User: A tryptophan at the very end of the chain marks this site on the phage gp6-like head-tail connector protein from Marinitoga.

The target is: MVTIDNIKKIMPDEILDQLASDDVNTTDEVLQELIDNATNFINAIFLDFDENFKDEMIRNYVKKELYLNAGKIEEAQMIQESFNVAISQREKQKTSSAGKISYSSASQVFTNDELEKW

My starting minibinder, of 93 residues, is: DDAFLQILFLALIRLLRLAIKANPGADFDLEELKQMIQEIIEPAKKDVNAAYNAVEKFTEKILEYVKNASPRRKRRIANFAESIKKYVKSLSQ

This is the structural model for those sequences.
């Protein structure tokens, strides 16, 4: 399970305050929302992955979203590239298709689902 | 699989979310705005100028929707829109 404290262990508070700036919400409120969204996404598409790998992917997804929140789009892309490589390598190691959906297919559905919410 | 397109899409969605929060009483034509996002994503890496022009049209539409929002919120939205345009332009170097 990924918590705010887990994120604070890998990112300095000064950086988190800069990246999580919001008109209404505190840094912790922004972090919790990003953690919840990332947790739901990773758990939905990586059913048969171990918890340590999923927690790493959740943390990286939260970092990406923090950079997007701050308008640091190129930094978010770098994290997304590393995220995609890690997933691709882990999928190559697996022989089962539990959950029936690869990351590439789930990522496309998630992207369409985000668009449909609006 | 394409990190650039994934991030571009998420940035466009975030800009739209910022606009809706800044002027929630506006009647956003979400079907039109969704179509405009697709028109950015579709050409993005194959025709950078077409994607850039589509981003400009999208951001102009967004700024019109929020023209009556607070100056602070309009500035944040305008700054983020500029970041997206620069991001698309970075493909052409």
């Amino acid at each position: 399970m990924v918590t705010i404290d887990n994120i604070k262990k890998i990112m300095p508070d000064e950086i988190l305050d800069q990246l999580a700036s919001d008109d209404v919400n505190t840094t912790d409120e922004v972090l919790q929302e990003l953690i919840d969204n990332a947790t739901n996404f990773i758990n939905a598409i990586f059913l048969d992955f171990d918890e340590n790998f999923k927690d790493e992917m959740i943390r990286n997804y939260v970092k990406k979203e923090l950079y997007l929140n701050a308008g640091k789009i190129e930094e978010a892309q770098m994290i997304q590239e590393s995220f995609n490589v890690a997933i691709s390598q882990r999928e190559k190691q697996k022989t089962s298709s539990a959950g029936k959906i690869s990351y590439s297919s789930a990522s496309q559905v998630f992207t369409n689902d985000e668009l449909e919410k609006w | 699989d394409d990190a650039f397109l994934q991030i571009l899409f998420l940035a466009l969605i975030r800009l739209l979310r910022l606009a809706i929060k800044a002027n929630p009483g506006a009647d956003f034509d979400l079907e039109e705005l969704k179509q405009m996002i697709q028109e950015i994503i579709e050409p993005a890496k194959k025709d950078v100028n077409a994607a850039y022009n589509a981003v400009e049209k999208f951001t102009e539409k967004i700024l019109e929707y929020v023209k009556n929002a607070s100056p602070r919120r309009k500035r944040r939205i305008a700054n983020f829109a500029e970041s997206i345009k620069k991001y698309v332009k970075s493909l052409s170097q």

How do they meet?

Advisor: That tryptophan, target W118, lies against binder helices 1 and 2. Helix 1 also runs past target L68 and Q80, while helix 4 covers target G71 and I73. All structures and outcomes here come from computation, not measurement. Each design makes substitutions in the best binder so far, the template.

User: I need a binder at least as good as the template. Does Q6A with I20E clear that bar?

Advisor: No, it is predicted to fall short. In helix 1, Q6 hydrogen-bonds to target Q80, N84 and S107, and I20 rests on target W118. Alanine cannot make those bonds, and glutamate brings charge to a hydrophobic contact. Either could hurt, but the design cannot be placed reliably on the target.

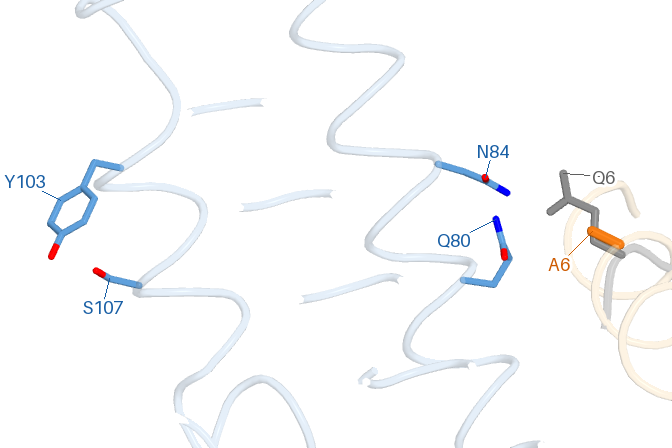
Q6A beside target Q80, N84 and S107, with the old side chain gray, the new one orange and target residues blue. The close-ups each come from a single predicted structure, whose polar contacts are dashed; the discussion ignores those that don't recur across predictions.

User: Tell me whether L10K with F80L leaves binding better or worse.

Advisor: Neither; predicted binding is about equal. In helix 1, K10 keeps leucine's contact with target L68 and adds a hydrogen bond to target Y61 and a salt bridge to target E114. In helix 4, L80 only grazes target G71 and I73, where phenylalanine packs, and binder R14 loses its bridge to target E65. Gains and losses may cancel.

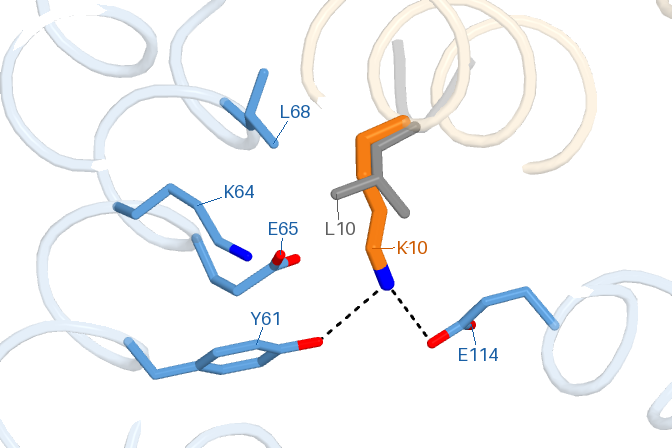
L10K with target Y61, L68 and E114.

User: My colleague thinks K34Y with R76H binds more poorly than the template. Is that true?

Advisor: Yes, the prediction agrees. K34 in helix 2 lies against target L115, and R76 in helix 4 pairs with target D23. Neither ring holds a steady contact, and helix 1 loses some contacts too, so the blame cannot be assigned to either substitution.

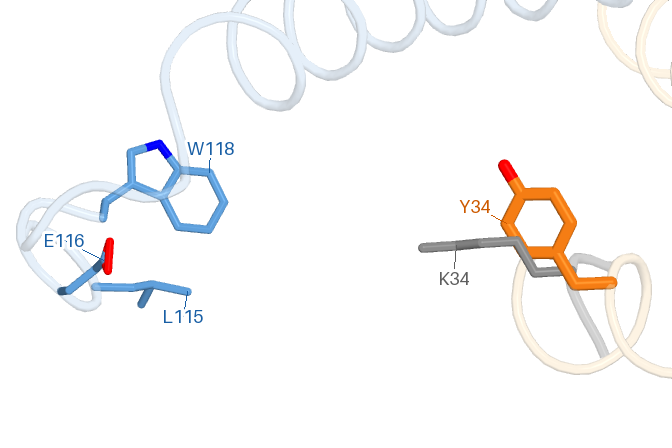
K34Y with target L115, E116 and W118.

User: Does I7Q improve binding?

Advisor: No, it makes predicted binding far worse. I7 in helix 1 nestles among target K64, L68, A76, Q77 and Q80. With glutamine, no dependable bound arrangement emerges, probably because a polar amide is costly to bury against the hydrocarbon parts of those residues.

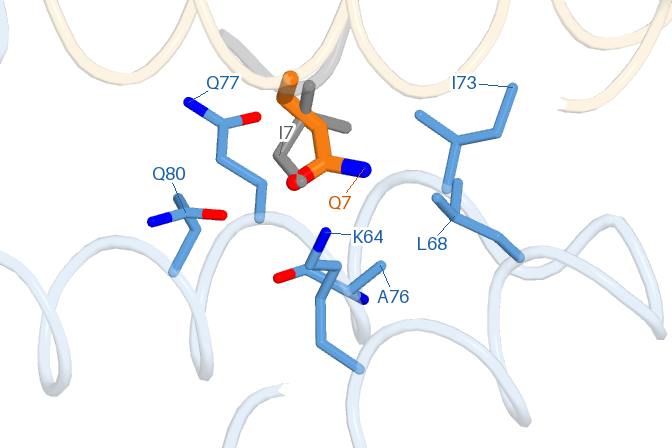
I7Q with target K64, L68, A76, Q77 and Q80.

User: Does L10Q weaken the interaction?

Advisor: No, the modelled interaction tightens, and this design becomes the template. Leucine's packing against target L68 gives way to a hydrogen bond with target K64. An amide seems to suit this spot beside a charged group, even though binder I7 loses target L68 and binder R72 loses its bridge to target D23.

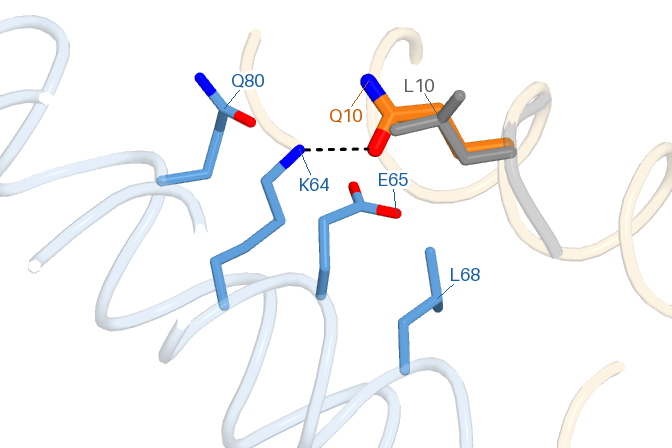
L10Q with target K64, E65 and L68.

User: I need to at least match this template. Does R14I with R76K manage that?

Advisor: Yes, it matches it in the prediction. In helix 1, I14 still touches target L68 and N69 but lacks arginine's bonds to target E65 and N69. K76 drops the hydrogen bond that R76 now makes to the backbone of target S21. Binder R72 regains target D23, perhaps compensating. The template stays.

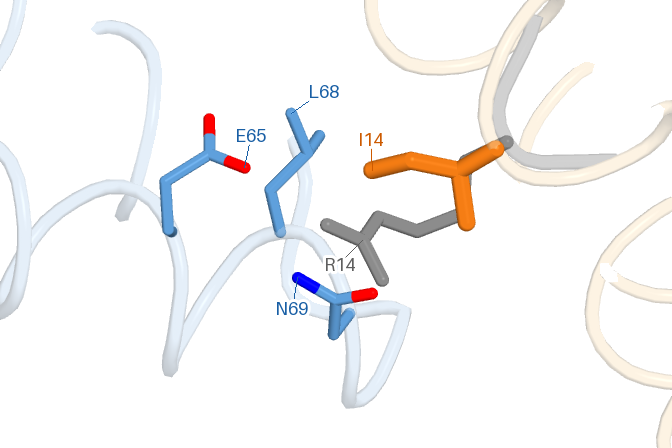
R14I with target E65, L68 and N69.

User: Is binding better or worse with Q6E and F80L?

Advisor: Far worse, as computed. E6 keeps a hydrogen bond to target N84, adds one to target Q80 and touches target Y103. L80 again just brushes target G71 and I73, and binder R14 loses its bridge to target E65. These contacts hardly explain so large a drop, though partly burying a new charge may contribute.

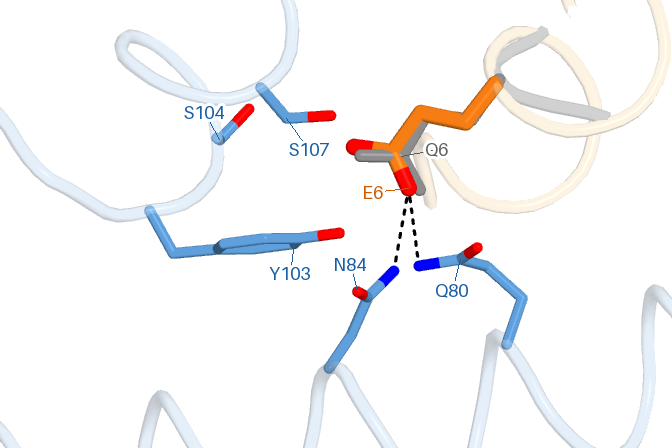
Q6E with target Q80, N84 and Y103.

User: My colleague expects R76N with Y87W to bind more poorly. What is your opinion?

Advisor: It is predicted to bind more strongly, and both substitutions join L10Q in the template. In helix 4, W87 keeps tyrosine's packing against target I73, E74 and Q77 and its hydrogen bond to that glutamine. N76 lets go of target S21. The broader ring may cover the patch better, but its effect is not isolated, and salt bridges are lost elsewhere.

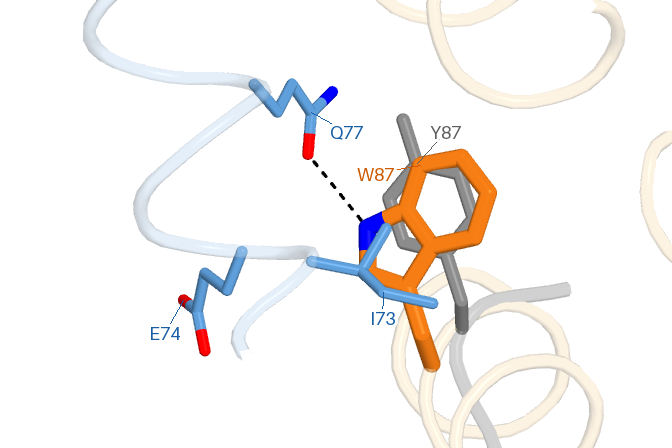
Y87W with target I73, E74 and Q77.

User: Does Q6S with R14L improve binding?

Advisor: No, expected binding is much worse. Serine appears too short for glutamine's hydrogen bonds to target Q80 and N84. L14 sits against target L68 and N69 but cannot hydrogen-bond to the latter as arginine does. The earlier tolerance of I14 casts suspicion on position 6, without proving it.

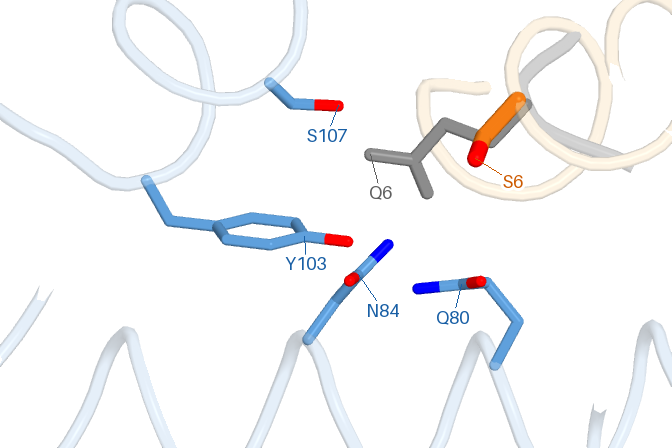
Q6S with target Q80 and N84.

User: Does W87F weaken the interaction?

Advisor: Yes, it weakens the predicted interaction. Phenylalanine still meets target I73, E74 and Q77, but the hydrogen bond to target Q77 disappears. Tyrosine and tryptophan both supply it, which suggests that a ring with a polar group fits best.

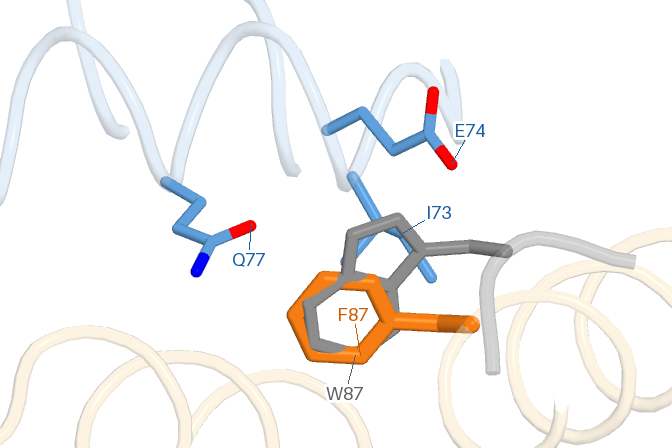
W87F with target I73, E74 and Q77.

User: Does S83I clear the bar set by the template?

Advisor: No, it is computed to fall far short. S83 in helix 4 fits against target G71. Isoleucine contacts target I73 instead, and binder I84 loses its hold on that residue. A branched side chain probably crowds this close approach.

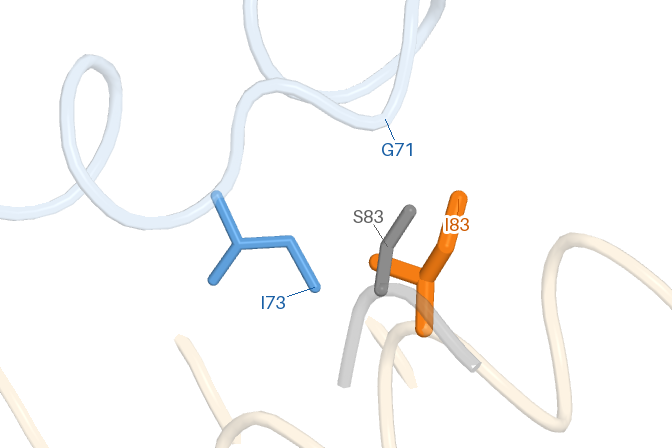
S83I with target G71 and I73.

User: Tell me whether L30A with F80A binds better or worse.

Advisor: Much worse, by prediction. L30 in helix 2 packs against target W118, which alanine scarcely reaches, and A80 loses phenylalanine's contact with target G71. Binder I13 also leaves target W118, and binder R17 loses its bridge to target E114. Less hydrophobic cover at either patch, or both, could be responsible.

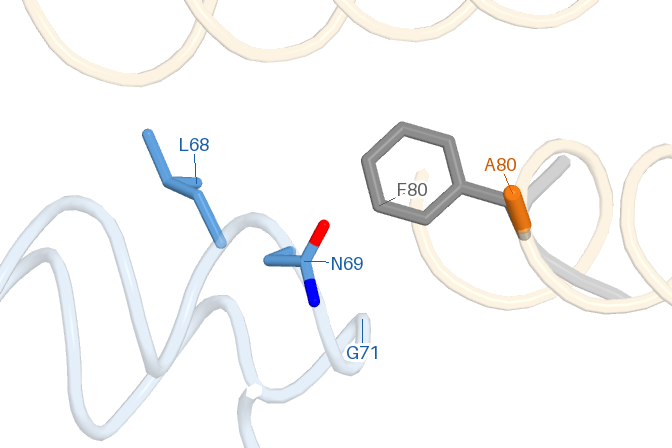
F80A with target L68, N69 and G71.

User: Is it true, as my colleague thinks, that W87A binds more poorly?

Advisor: Yes, the prediction supports your colleague. Alanine retains target I73 but gives up target E74 and Q77, hydrogen bond included, and binder I84 slips off target I73. A methyl group seems too small to span this surface.

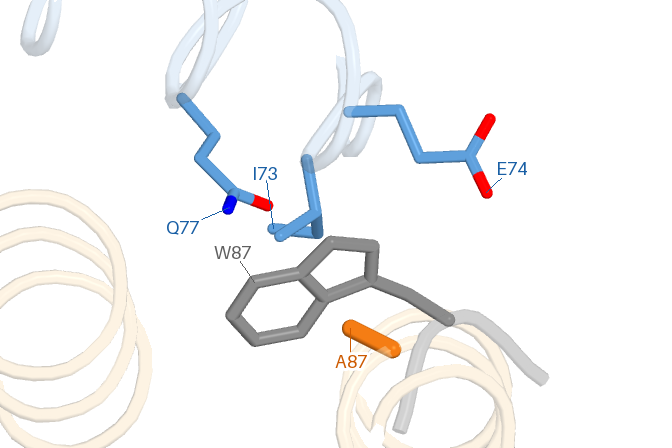
W87A with target I73, E74 and Q77.

User: Does R14E improve binding?

Advisor: No, it worsens modelled binding. Arginine hydrogen-bonds to the side chain and backbone of target N69, which glutamate only skims. Since the I14 design holds up without such bonds, the negative charge may be the trouble, perhaps because target E65 is nearby.

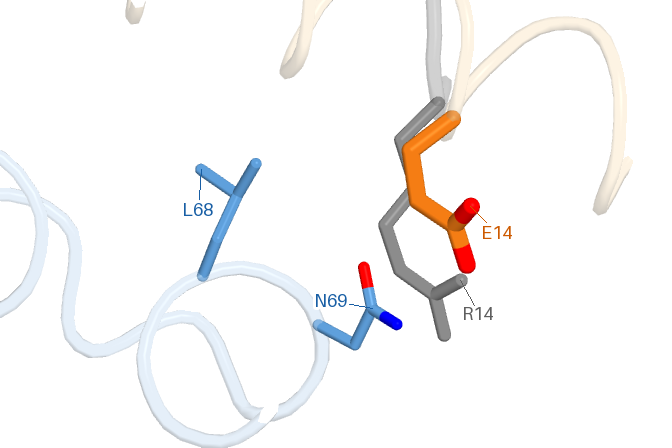
R14E with target L68 and N69.

User: Does F9I with F80Y weaken the interaction?

Advisor: No, the predicted interaction is essentially unaffected, and the template stays. In helix 1, I9 keeps phenylalanine's contact with target T111 but not with target L115. Y80 stays on target G71 and adds a hydrogen bond to the backbone of target L68, while binder I37 reaches target L115 and W118. These changes may balance.

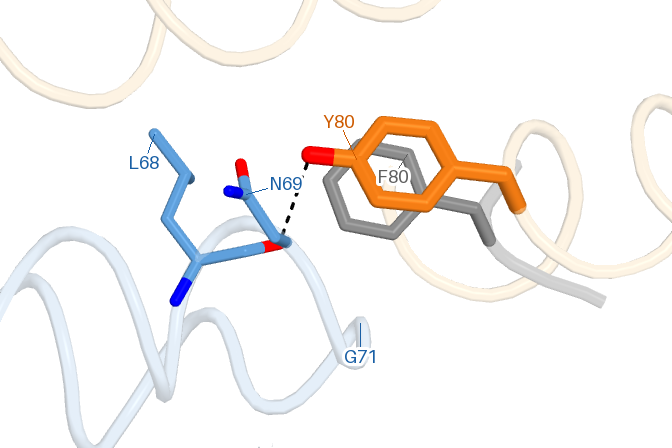
F80Y with target L68, N69 and G71.

User: I need something no worse than the template. Does Q6N with R14Y qualify?

Advisor: No, it is predicted to fall far short. The shorter asparagine may miss glutamine's partners, target Q80 and N84, and tyrosine may not reproduce arginine's bonds to target N69. That is conjecture, because the design's position on the target is too uncertain to read contacts from.

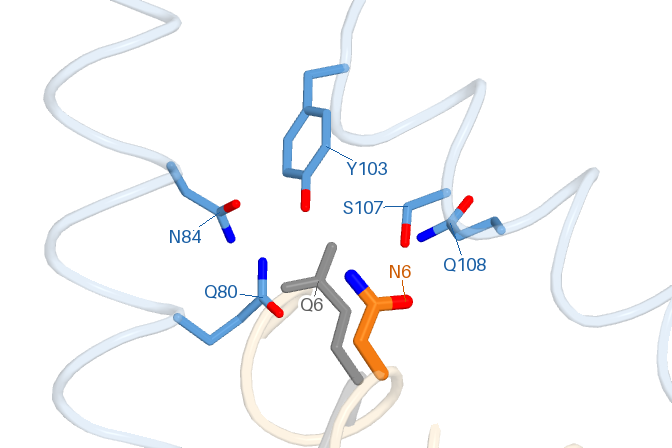
Q6N with target Q80, N84 and Y103.

User: Which design is best overall, and what does this target want?

Advisor: The design carrying L10Q, R76N and Y87W is predicted to bind far better than the start, with a confidently modelled interface.

Its sequence is: DDAFLQILFQALIRLLRLAIKANPGADFDLEELKQMIQEIIEPAKKDVNAAYNAVEKFTEKILEYVKNASPRRKRNIANFAESIKKWVKSLSQ

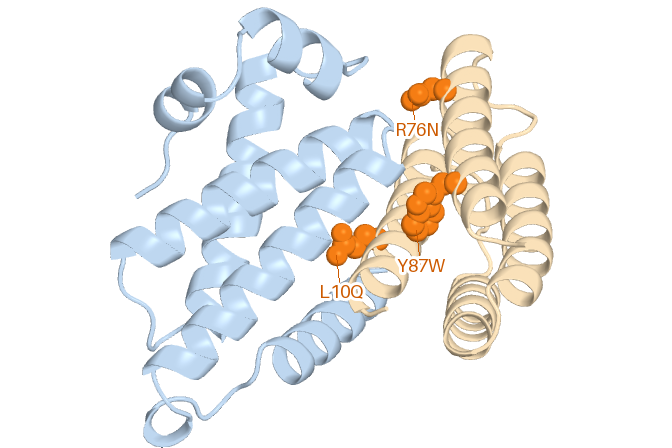
The whole final complex, with the target pale blue, the binder pale orange and the side chains of L10Q, R76N and Y87W as orange spheres.

On binder helix 1, the predictions favor hydrophobic I7 flanked by glutamines: Q10 for target K64, and Q6 for target Q80 and N84. Every design replacing Q6 fares worse, although each carries another substitution. Binder position 14 suits arginine and appears to tolerate isoleucine. Around target W118, the best design keeps the hydrocarbon of binder I13, L16, I20 and L30, along with the long side chains of binder R17 and K34.

On helix 4, they favor phenylalanine or tyrosine at 80 and a small residue at 83, both against target G71. Position 87 suits a large ring that can hydrogen-bond to target Q77, while position 76 needs no steady contact in the best design. The changes to avoid in the binder are a polar residue at 7, a negative charge at 14, branched bulk at 83, and a side chain at 87 that cannot hydrogen-bond.